Mutating a nanobody against a ParE-like toxin

The target is a bacterial ParE-like toxin domain-containing protein.

Target sequence: MRHFASPSYWECYERLPENIRNIANKNFKLLKTNPSLPSLHLKKVKRYYSVRIGMKYRALGIGIKEGILWFWIGTHSEYDKIISQIG

Starting nanobody, numbered sequentially along the chain rather than by an antibody scheme: QVQLQESGGGLVQAGGSLRLSCAASGSPISSFGAGWYRQAPGKEREFVAGIDILGRTGYADSVKGRFTISRDNAKNTVYLQMNSLKPEDTAVYYCAVAPLLFGPRTLRREGSYLYWGQGTQVTVSS

This is the structural model for those sequences.
Amino acid sequence: MRHFASPSYWECYERLPENIRNIANKNFKLLKTNPSLPSLHLKKVKRYYSVRIGMKYRALGIGIKEGILWFWIGTHSEYDKIISQIG
Amino acid sequence: QVQLQESGGGLVQAGGSLRLSCAASGSPISSFGAGWYRQAPGKEREFVAGIDILGRTGYADSVKGRFTISRDNAKNTVYLQMNSLKPEDTAVYYCAVAPLLFGPRTLRREGSYLYWGQGTQVTVSS
């Protein structure tokens, strides 16, 4: 399974606090090597995927032919709003 | 498959106001980022305003403080309120959308948008 990130993802990533960007980088590496790791909390709902980034943050991806395209990263409250709108 | 239809264009005196509407059909607009672009005769199409899924907005410098983008997910419609219009605002205005779109730089990129309306003419006379 391959992982990609859209321009939208990277733009959201740039706005994160530095410590959260570091956790996101670590978790992205873990997704590539050990996607079953419990701390990631990788979930699939329909064609959407989510992972935890620390306690208060999430990332969202969409299933594509080649793997997962990550399109957003942000706060848990933003995550809830997005899921209610797209899901 | 999303179809977009702009309306609300027309002839207006300088200093006046218009509200453009972009009615979407085929899919709920709530999962899309949206933008307005304009093209004057002999010029390249340029970004005017954009709104992402979370409601964050961006504007071209030439329209900041005069134009406001908004959306009504219940009506499946994106709006552009244009105040203090100038002759240089004369153009065909296009609505555009793409799914899963976030961020001010991505909103400004013409290539980010997947579906486009046919345009509505705005003419501002002096």

Every structure and binding outcome here comes from computed models of the complex, not from measurement.

Step 1. True or false: phenylalanine in place of Leu101, in the binder's CDR3, would boost affinity for the target.

Prediction: False; affinity drops sharply. Leucine only grazes the target's Ser8, and phenylalanine does the same, so the contacts do not explain the loss. A large hydrophobic ring may be a burden where there is so little to bury it against. The starting nanobody remains the working design.

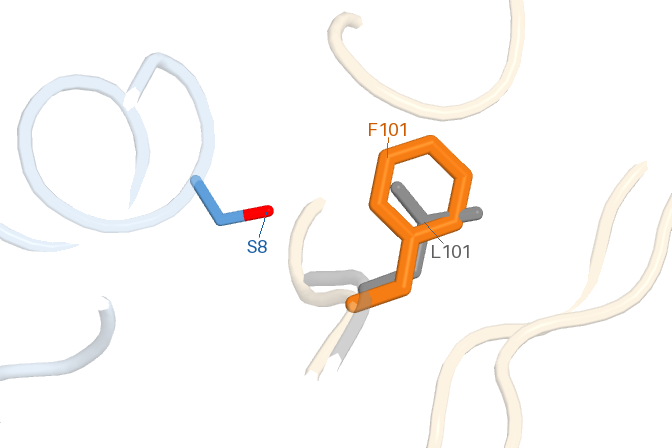
Phenylalanine in place of Leu101 beside target Ser8, with the old side chain in gray, the new one in orange and the target in blue. Each close-up shows one of several predicted models, with close polar atoms joined by dashes; the text goes by what most predictions agree on, which may be fewer bonds.

Step 2. Is binding gained or reduced with aspartate in place of Ser31 in CDR1, together with isoleucine in place of Leu54 in CDR2?

Prediction: Greatly reduced. In the working design, Ser31 brushes the target's Gln85 and Ile86, while Leu54 rests against target Glu78, Lys81 and Ile82 and makes a backbone hydrogen bond to Lys81. The variant cannot be placed reliably on the target, and this step alone cannot say which mutation is responsible. Neither is kept.

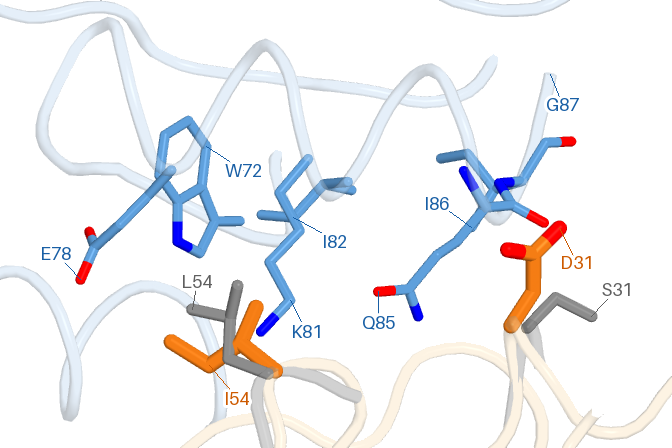
Aspartate in place of Ser31 and isoleucine in place of Leu54, laid onto the earlier pose near target Glu78, Lys81, Ile82, Gln85 and Ile86.

Step 3. What is the expected affinity change with asparagine in place of Ile53, in CDR2?

Prediction: A decrease. The backbone of Ile53 hydrogen-bonds to the target's Gln85, whereas asparagine only skims target Lys81, Gln85 and Ile86. The binder's Ser30 also loses its backbone bond to Gln85, and its Leu100 and Phe102 lose contact with target Ile86 and Ser8, respectively. A hydrophobic side chain here probably helps hold the loops in position. Ile53 stays.

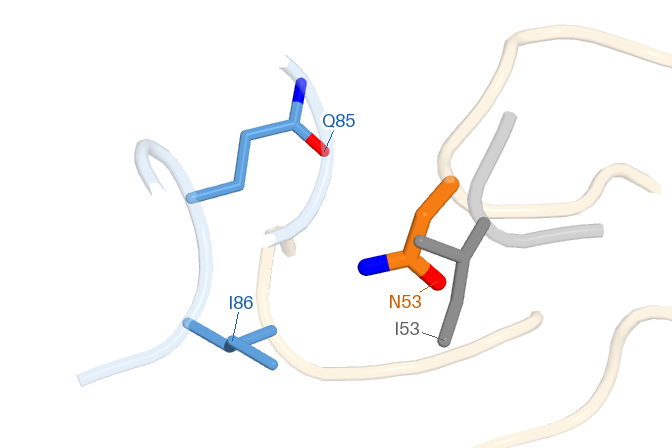
Asparagine in place of Ile53, with target Gln85 and Ile86.

Step 4. True or false: isoleucine in place of Leu54, on its own, would strengthen binding.

Prediction: False; affinity falls steeply. Leucine's fit against target Glu78, Lys81 and Ile82 gives way to a model with no dependable binding position. The two side chains are equal in size, but isoleucine branches next to the backbone, which may not suit this loop or the target helix it lies against. This mutation is enough to account for step 2, leaving the effect of aspartate at 31 unknown. Leu54 stays.

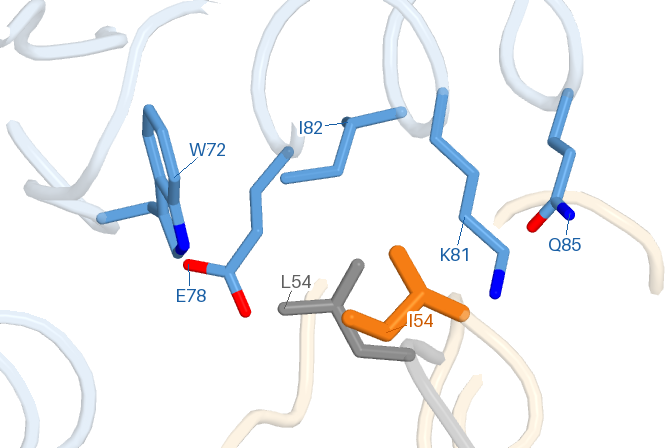
Isoleucine in place of Leu54, with target Trp72, Glu78, Lys81, Ile82 and Gln85.

Step 5. Is binding gained or reduced with leucine in place of Phe102, in CDR3?

Prediction: Reduced. The phenylalanine nestles among the target's Ser8, Cys12, Phe71, Trp72 and Ile82, with its backbone hydrogen-bonded to Ser8. Leucine keeps that bond but packs only against Trp72, and the binder's Ile53 loses its bond to target Gln85. This largely hydrophobic pocket seems to need a broad, flat ring to fill it. The mutation is dropped.

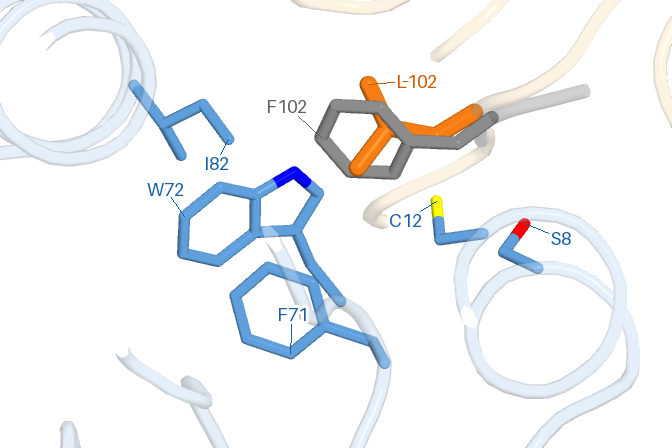
Leucine in place of Phe102, with target Ser8, Cys12, Phe71, Trp72 and Ile82.

Step 6. What is the expected affinity change with lysine in place of Pro28, in CDR1?

Prediction: An increase. Neither residue makes lasting contact with the target, so the cause is not visible at the interface. Removing proline's rigid ring might let CDR1 settle more comfortably, or the added charge might act at a distance. Lys28 joins the working design.

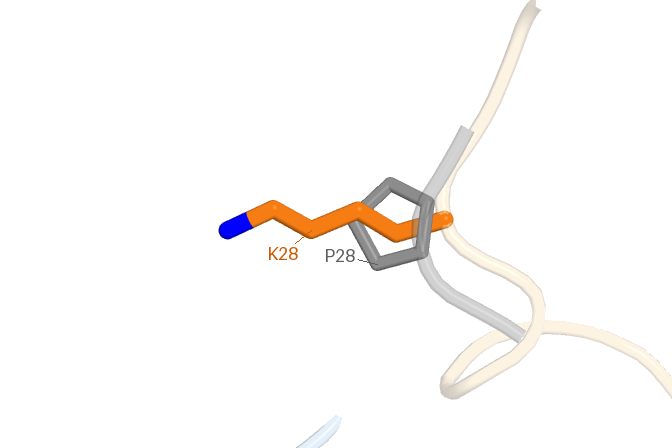
Lysine in place of Pro28, with no target residue close enough to draw.

Step 7. True or false: leucine in place of Arg56 in CDR2, with isoleucine in place of Leu101 in CDR3, would raise affinity.

Prediction: False; affinity goes down. Arg56 sits near the target's like-charged Arg15, and in the starting model it also forms a salt bridge with target Glu78. Leucine removes the repulsion but finds no stable contact, while isoleucine at 101 still only grazes target Ser8. A hydrogen bond to the backbone of target Gln85 passes from the binder's Ser30 to its Ser31, and Phe102 loses touch with target Cys12. The loss cannot be assigned to either mutation, and both are dropped.

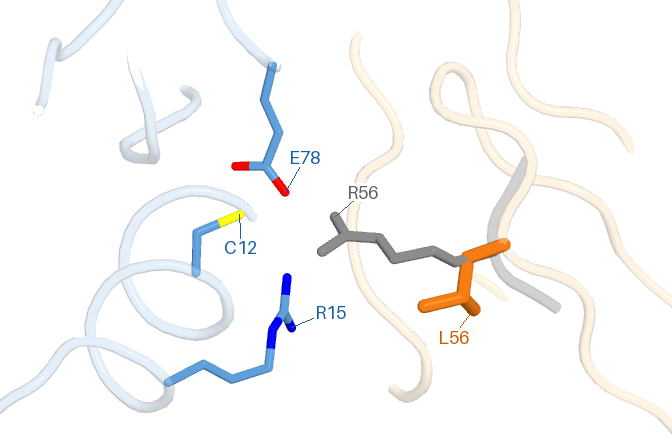
Leucine in place of Arg56, with target Cys12, Arg15 and Glu78.

Step 8. Is binding gained or reduced with alanine in place of Gly58 in CDR2 and glycine in place of Ser112 in CDR3?

Prediction: Gained. Neither position holds a contact with the target before or after, but the binder's Arg109 now leans against target Pro7. Alanine restricts a backbone and glycine frees one, so the pair may adjust how the loops sit. Their separate effects are unknown, and both enter the working design.

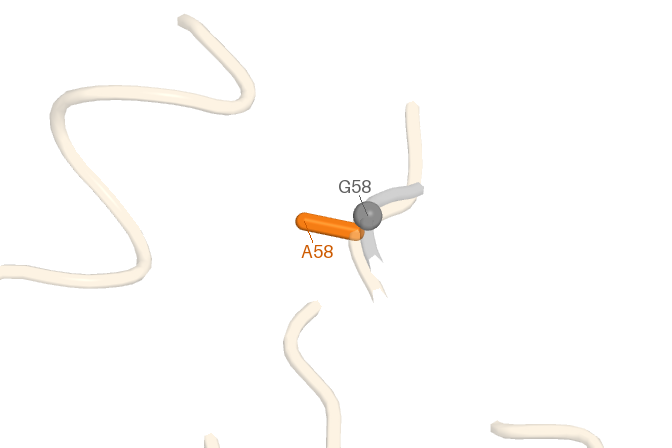
Alanine in place of Gly58, with no target residue near enough to show.

Step 9. What is the expected affinity change with proline in place of Phe102?

Prediction: A large decrease. Phenylalanine here touches target Ser8, Phe71, Trp72 and Ile82 and makes a backbone bond to Ser8, but the proline variant has no trustworthy modelled position. Proline is probably too small for the pocket, and it also constrains the loop and lacks a backbone NH for hydrogen bonding. Phe102 stays.

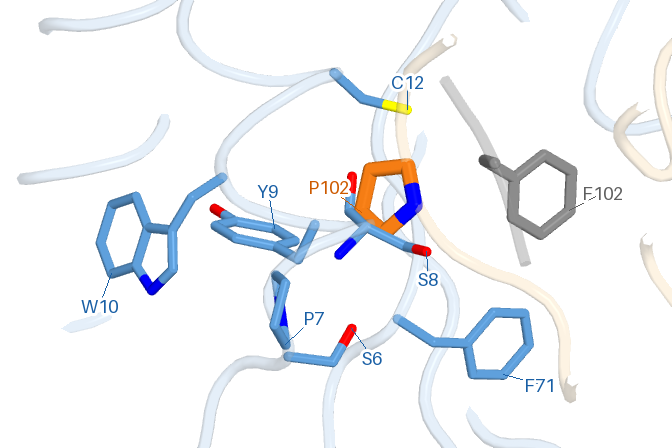
Proline in place of Phe102, laid onto the earlier pose near target Pro7, Ser8, Cys12 and Phe71.

Step 10. True or false: tyrosine in place of Phe102 would tighten binding.

Prediction: False; binding weakens greatly. Tyrosine keeps the ring that lies against target Phe71, Trp72 and Ile82, yet the model no longer docks the binder with any certainty. The pocket may have neither room nor a hydrogen-bond partner for the added hydroxyl, so being aromatic is not enough. The working design is unchanged.

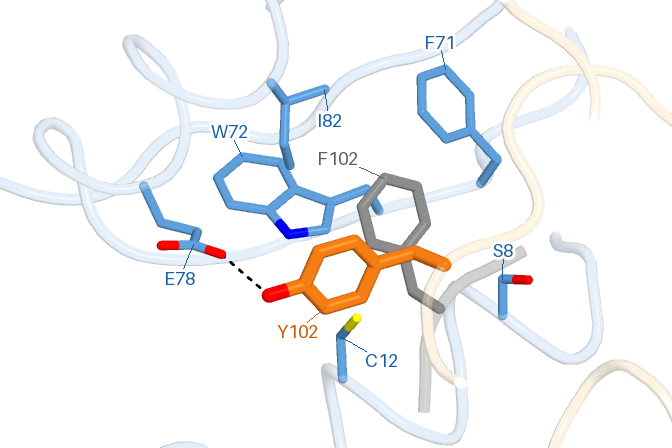
Tyrosine in place of Phe102, with target Ser8, Cys12, Phe71, Trp72, Glu78 and Ile82.

Step 11. Is binding gained or reduced with glycine in place of Thr106, in CDR3?

Prediction: Strongly reduced. Threonine hydrogen-bonds to the target's Glu11 through both its backbone and its side chain, and glycine keeps only the backbone bond. A hydroxyl is a good partner for a carboxylate, so its removal probably matters, and glycine may also loosen the loop. Thr106 stays.

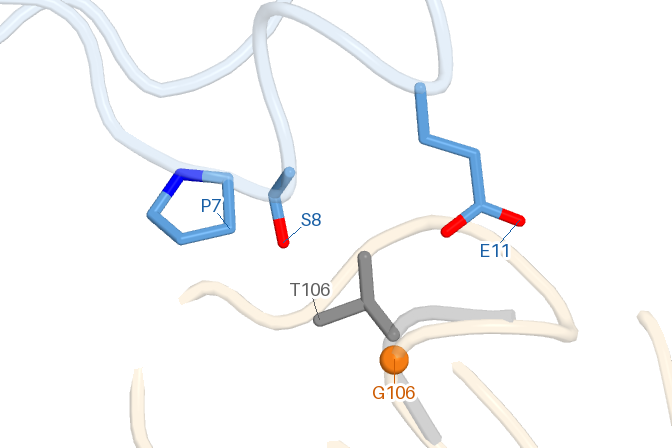
Glycine in place of Thr106, with target Pro7, Ser8 and Glu11.

Step 12. What is the expected affinity change with threonine in place of Leu101?

Prediction: An increase. Like leucine, threonine makes only glancing contact with target Ser8, and the gains appear elsewhere. The binder's Thr106 now rests against target Pro7 and hydrogen-bonds to its backbone, while Ser30 closes in on target Gln85. Given the result with phenylalanine, a smaller, more polar residue at 101 may let CDR3 seat better. Thr101 is carried forward.

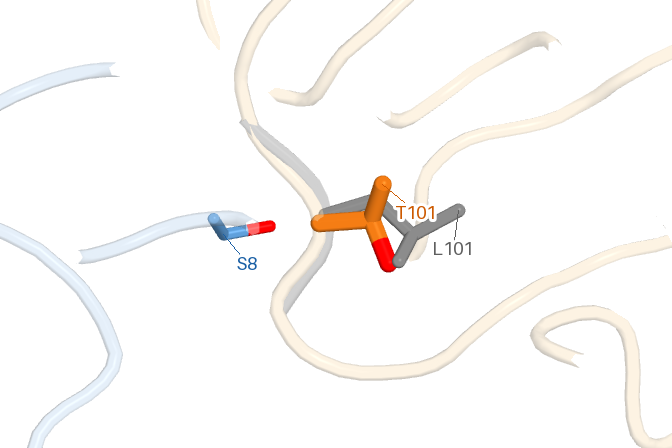
Threonine in place of Leu101, with target Ser8.

Step 13. True or false: valine in place of Ser31 would boost affinity.

Prediction: False; affinity stays about level. Serine in the current working design already lies against the target's Ile86, and so does valine. The binder's Ile53 gains contact with Ile86 while Phe102 loses target Cys12, changes that may offset each other. With no clear benefit from the more hydrophobic side chain, Ser31 stays.

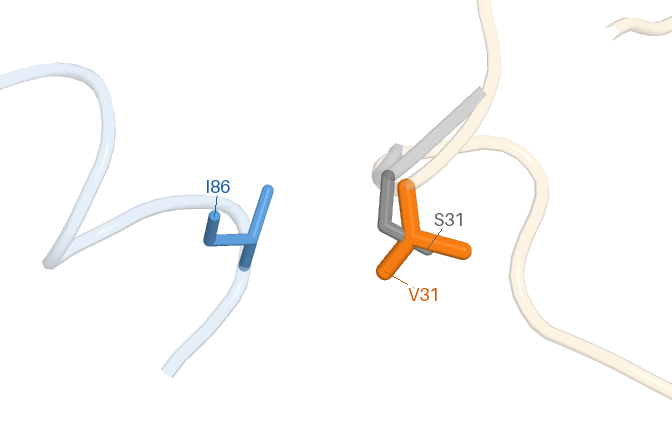
Valine in place of Ser31, with target Ile86.

Step 14. Is binding gained or reduced with glycine in place of Leu54?

Prediction: Greatly reduced. Leucine covers target Ile82 and, presumably, the nonpolar stems of Glu78 and Lys81, whereas glycine keeps no hold on the target. The whole binder shifts: Ser30 loses its packing and backbone bond with target Gln85, and Phe102 no longer packs against target Ser8. Together with step 4, this suggests that both the bulk and the shape of leucine matter. It is retained.

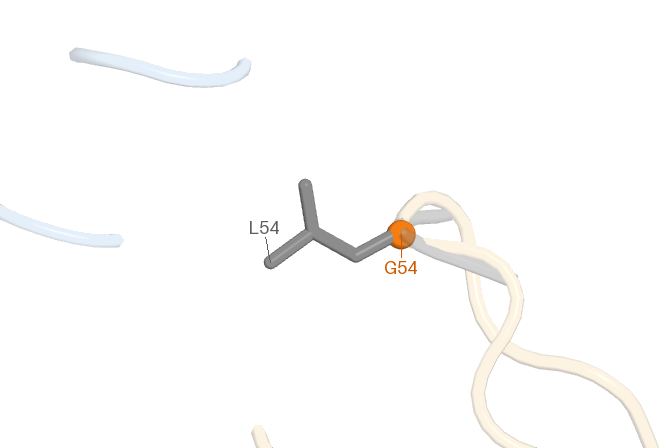
Glycine in place of Leu54, with the old binder laid onto the new pose and no target residue close enough to draw.

Step 15. What is the expected affinity change with aspartate in place of Ser30, in CDR1?

Prediction: A decrease. Serine sits against the target's Gln85, bonding to it through its own backbone and reaching the Gln85 backbone with its hydroxyl. Aspartate keeps the packing and the first bond but loses the second, plausibly because a carboxylate cannot donate a hydrogen bond. In CDR3, Phe102 also loses its packing against target Ser8, and Thr106 its bond to target Pro7. Ser30 stays.

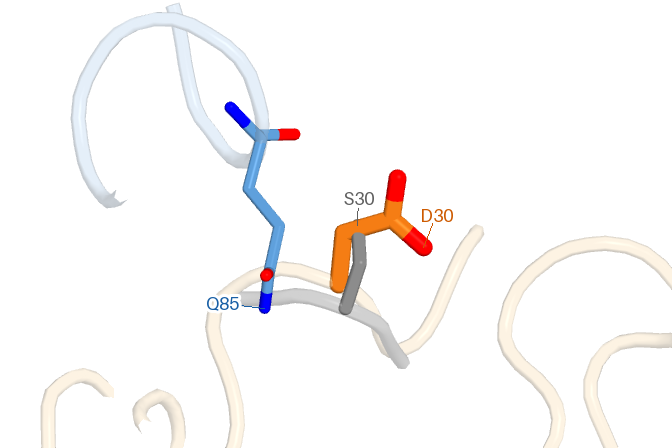
Aspartate in place of Ser30, with target Gln85.

Step 16. True or false: leucine in place of Phe102 would improve affinity now that the working design carries Lys28, Ala58, Thr101 and Gly112.

Prediction: False; affinity goes down sharply. Phenylalanine spans target Ser8, Cys12, Phe71, Trp72 and Ile82, while the leucine variant this time finds no reliable place on the target. As in step 5, an underfilled pocket is the likely cause, and the mutations elsewhere do not compensate. Phe102 stays.

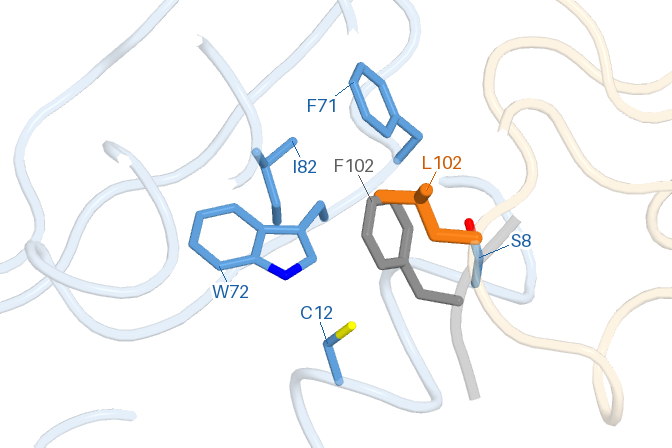
Leucine in place of Phe102 in the updated design, with target Ser8, Cys12, Phe71, Trp72 and Ile82.

Step 17. Is binding gained or reduced with leucine in place of Ile53?

Prediction: Neither; it is essentially unchanged. Leucine preserves the backbone hydrogen bond to target Gln85 that was lost with asparagine. Position 53 therefore seems to need hydrophobic bulk, with less regard for branching than its neighbor at 54. The working design keeps isoleucine.

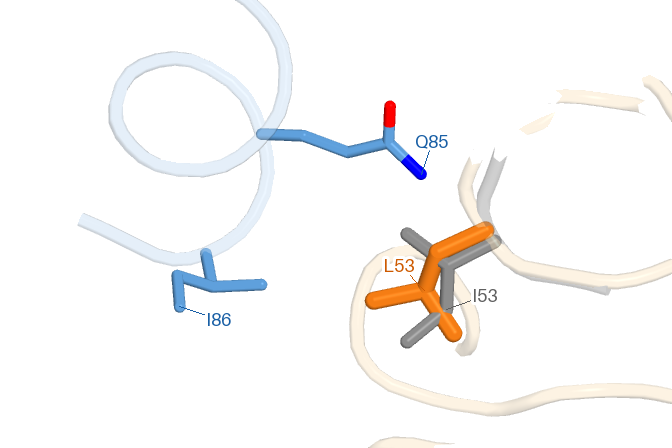
Leucine in place of Ile53, with target Gln85 and Ile86.

Step 18. What is the expected affinity change with histidine in place of Ser30 in CDR1 and lysine in place of Pro104 in CDR3?

Prediction: A large decrease. Histidine gives up all of serine's interactions with target Gln85. Lysine gains a backbone hydrogen bond to target Glu11, where proline only brushed Glu11 and Arg15. However, the binder's Ile53 loses its bond to target Gln85, Leu54 its contact with target Glu78, and Thr106 its bond to target Pro7. Histidine may be too bulky, or proline may be needed to shape the loop, but the two effects cannot be separated. Neither mutation is kept.

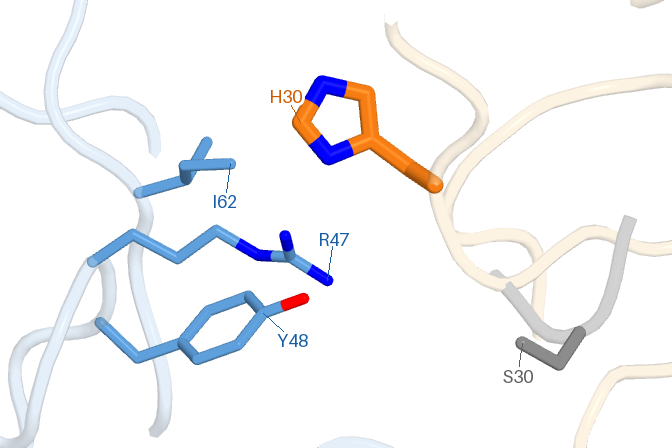
Histidine in place of Ser30, with the old binder laid onto the new pose and target Arg47, Tyr48 and Ile62 drawn.

The best design overall is the one from step 12, with lysine in place of Pro28, alanine in place of Gly58, threonine in place of Leu101 and glycine in place of Ser112. It is predicted to bind far better than the starting nanobody, and its interface is modelled with confidence.

Final sequence: QVQLQESGGGLVQAGGSLRLSCAASGSKISSFGAGWYRQAPGKEREFVAGIDILGRTAYADSVKGRFTISRDNAKNTVYLQMNSLKPEDTAVYYCAVAPLTFGPRTLRREGGYLYWGQGTQVTVSS

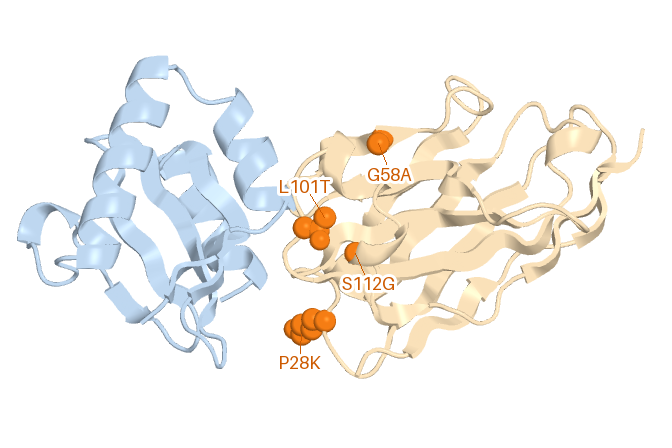
The whole final complex, with the target in pale blue, the binder in pale orange and the side chains that differ from the start as orange spheres.

Against this target, the predictions favor keeping a well-fitted hydrophobic core. The binder's Phe102 fills the pocket around target Cys12, Phe71, Trp72 and Ile82, and its Leu54 lies along target Glu78, Lys81 and Ile82. They also favor small hydroxyl side chains on either flank: Ser30 for target Gln85, and Thr106 for target Glu11 and Pro7. Position 53 takes isoleucine or leucine, and position 31 serine or valine. The binder's Leu100, against target Tyr48, Ile62 and Phe71, and its Arg105, salt-bridged to target Glu14, complete the main contacts, though neither is tested by mutation.

The predictions argue against leucine, proline or tyrosine at 102, isoleucine or glycine at 54, glycine at 106, aspartate at 30, asparagine at 53 and phenylalanine at 101. The predicted gains all come from loop positions that touch the target lightly or not at all, such as the small, polar threonine at 101, while the main contact residues stay in place.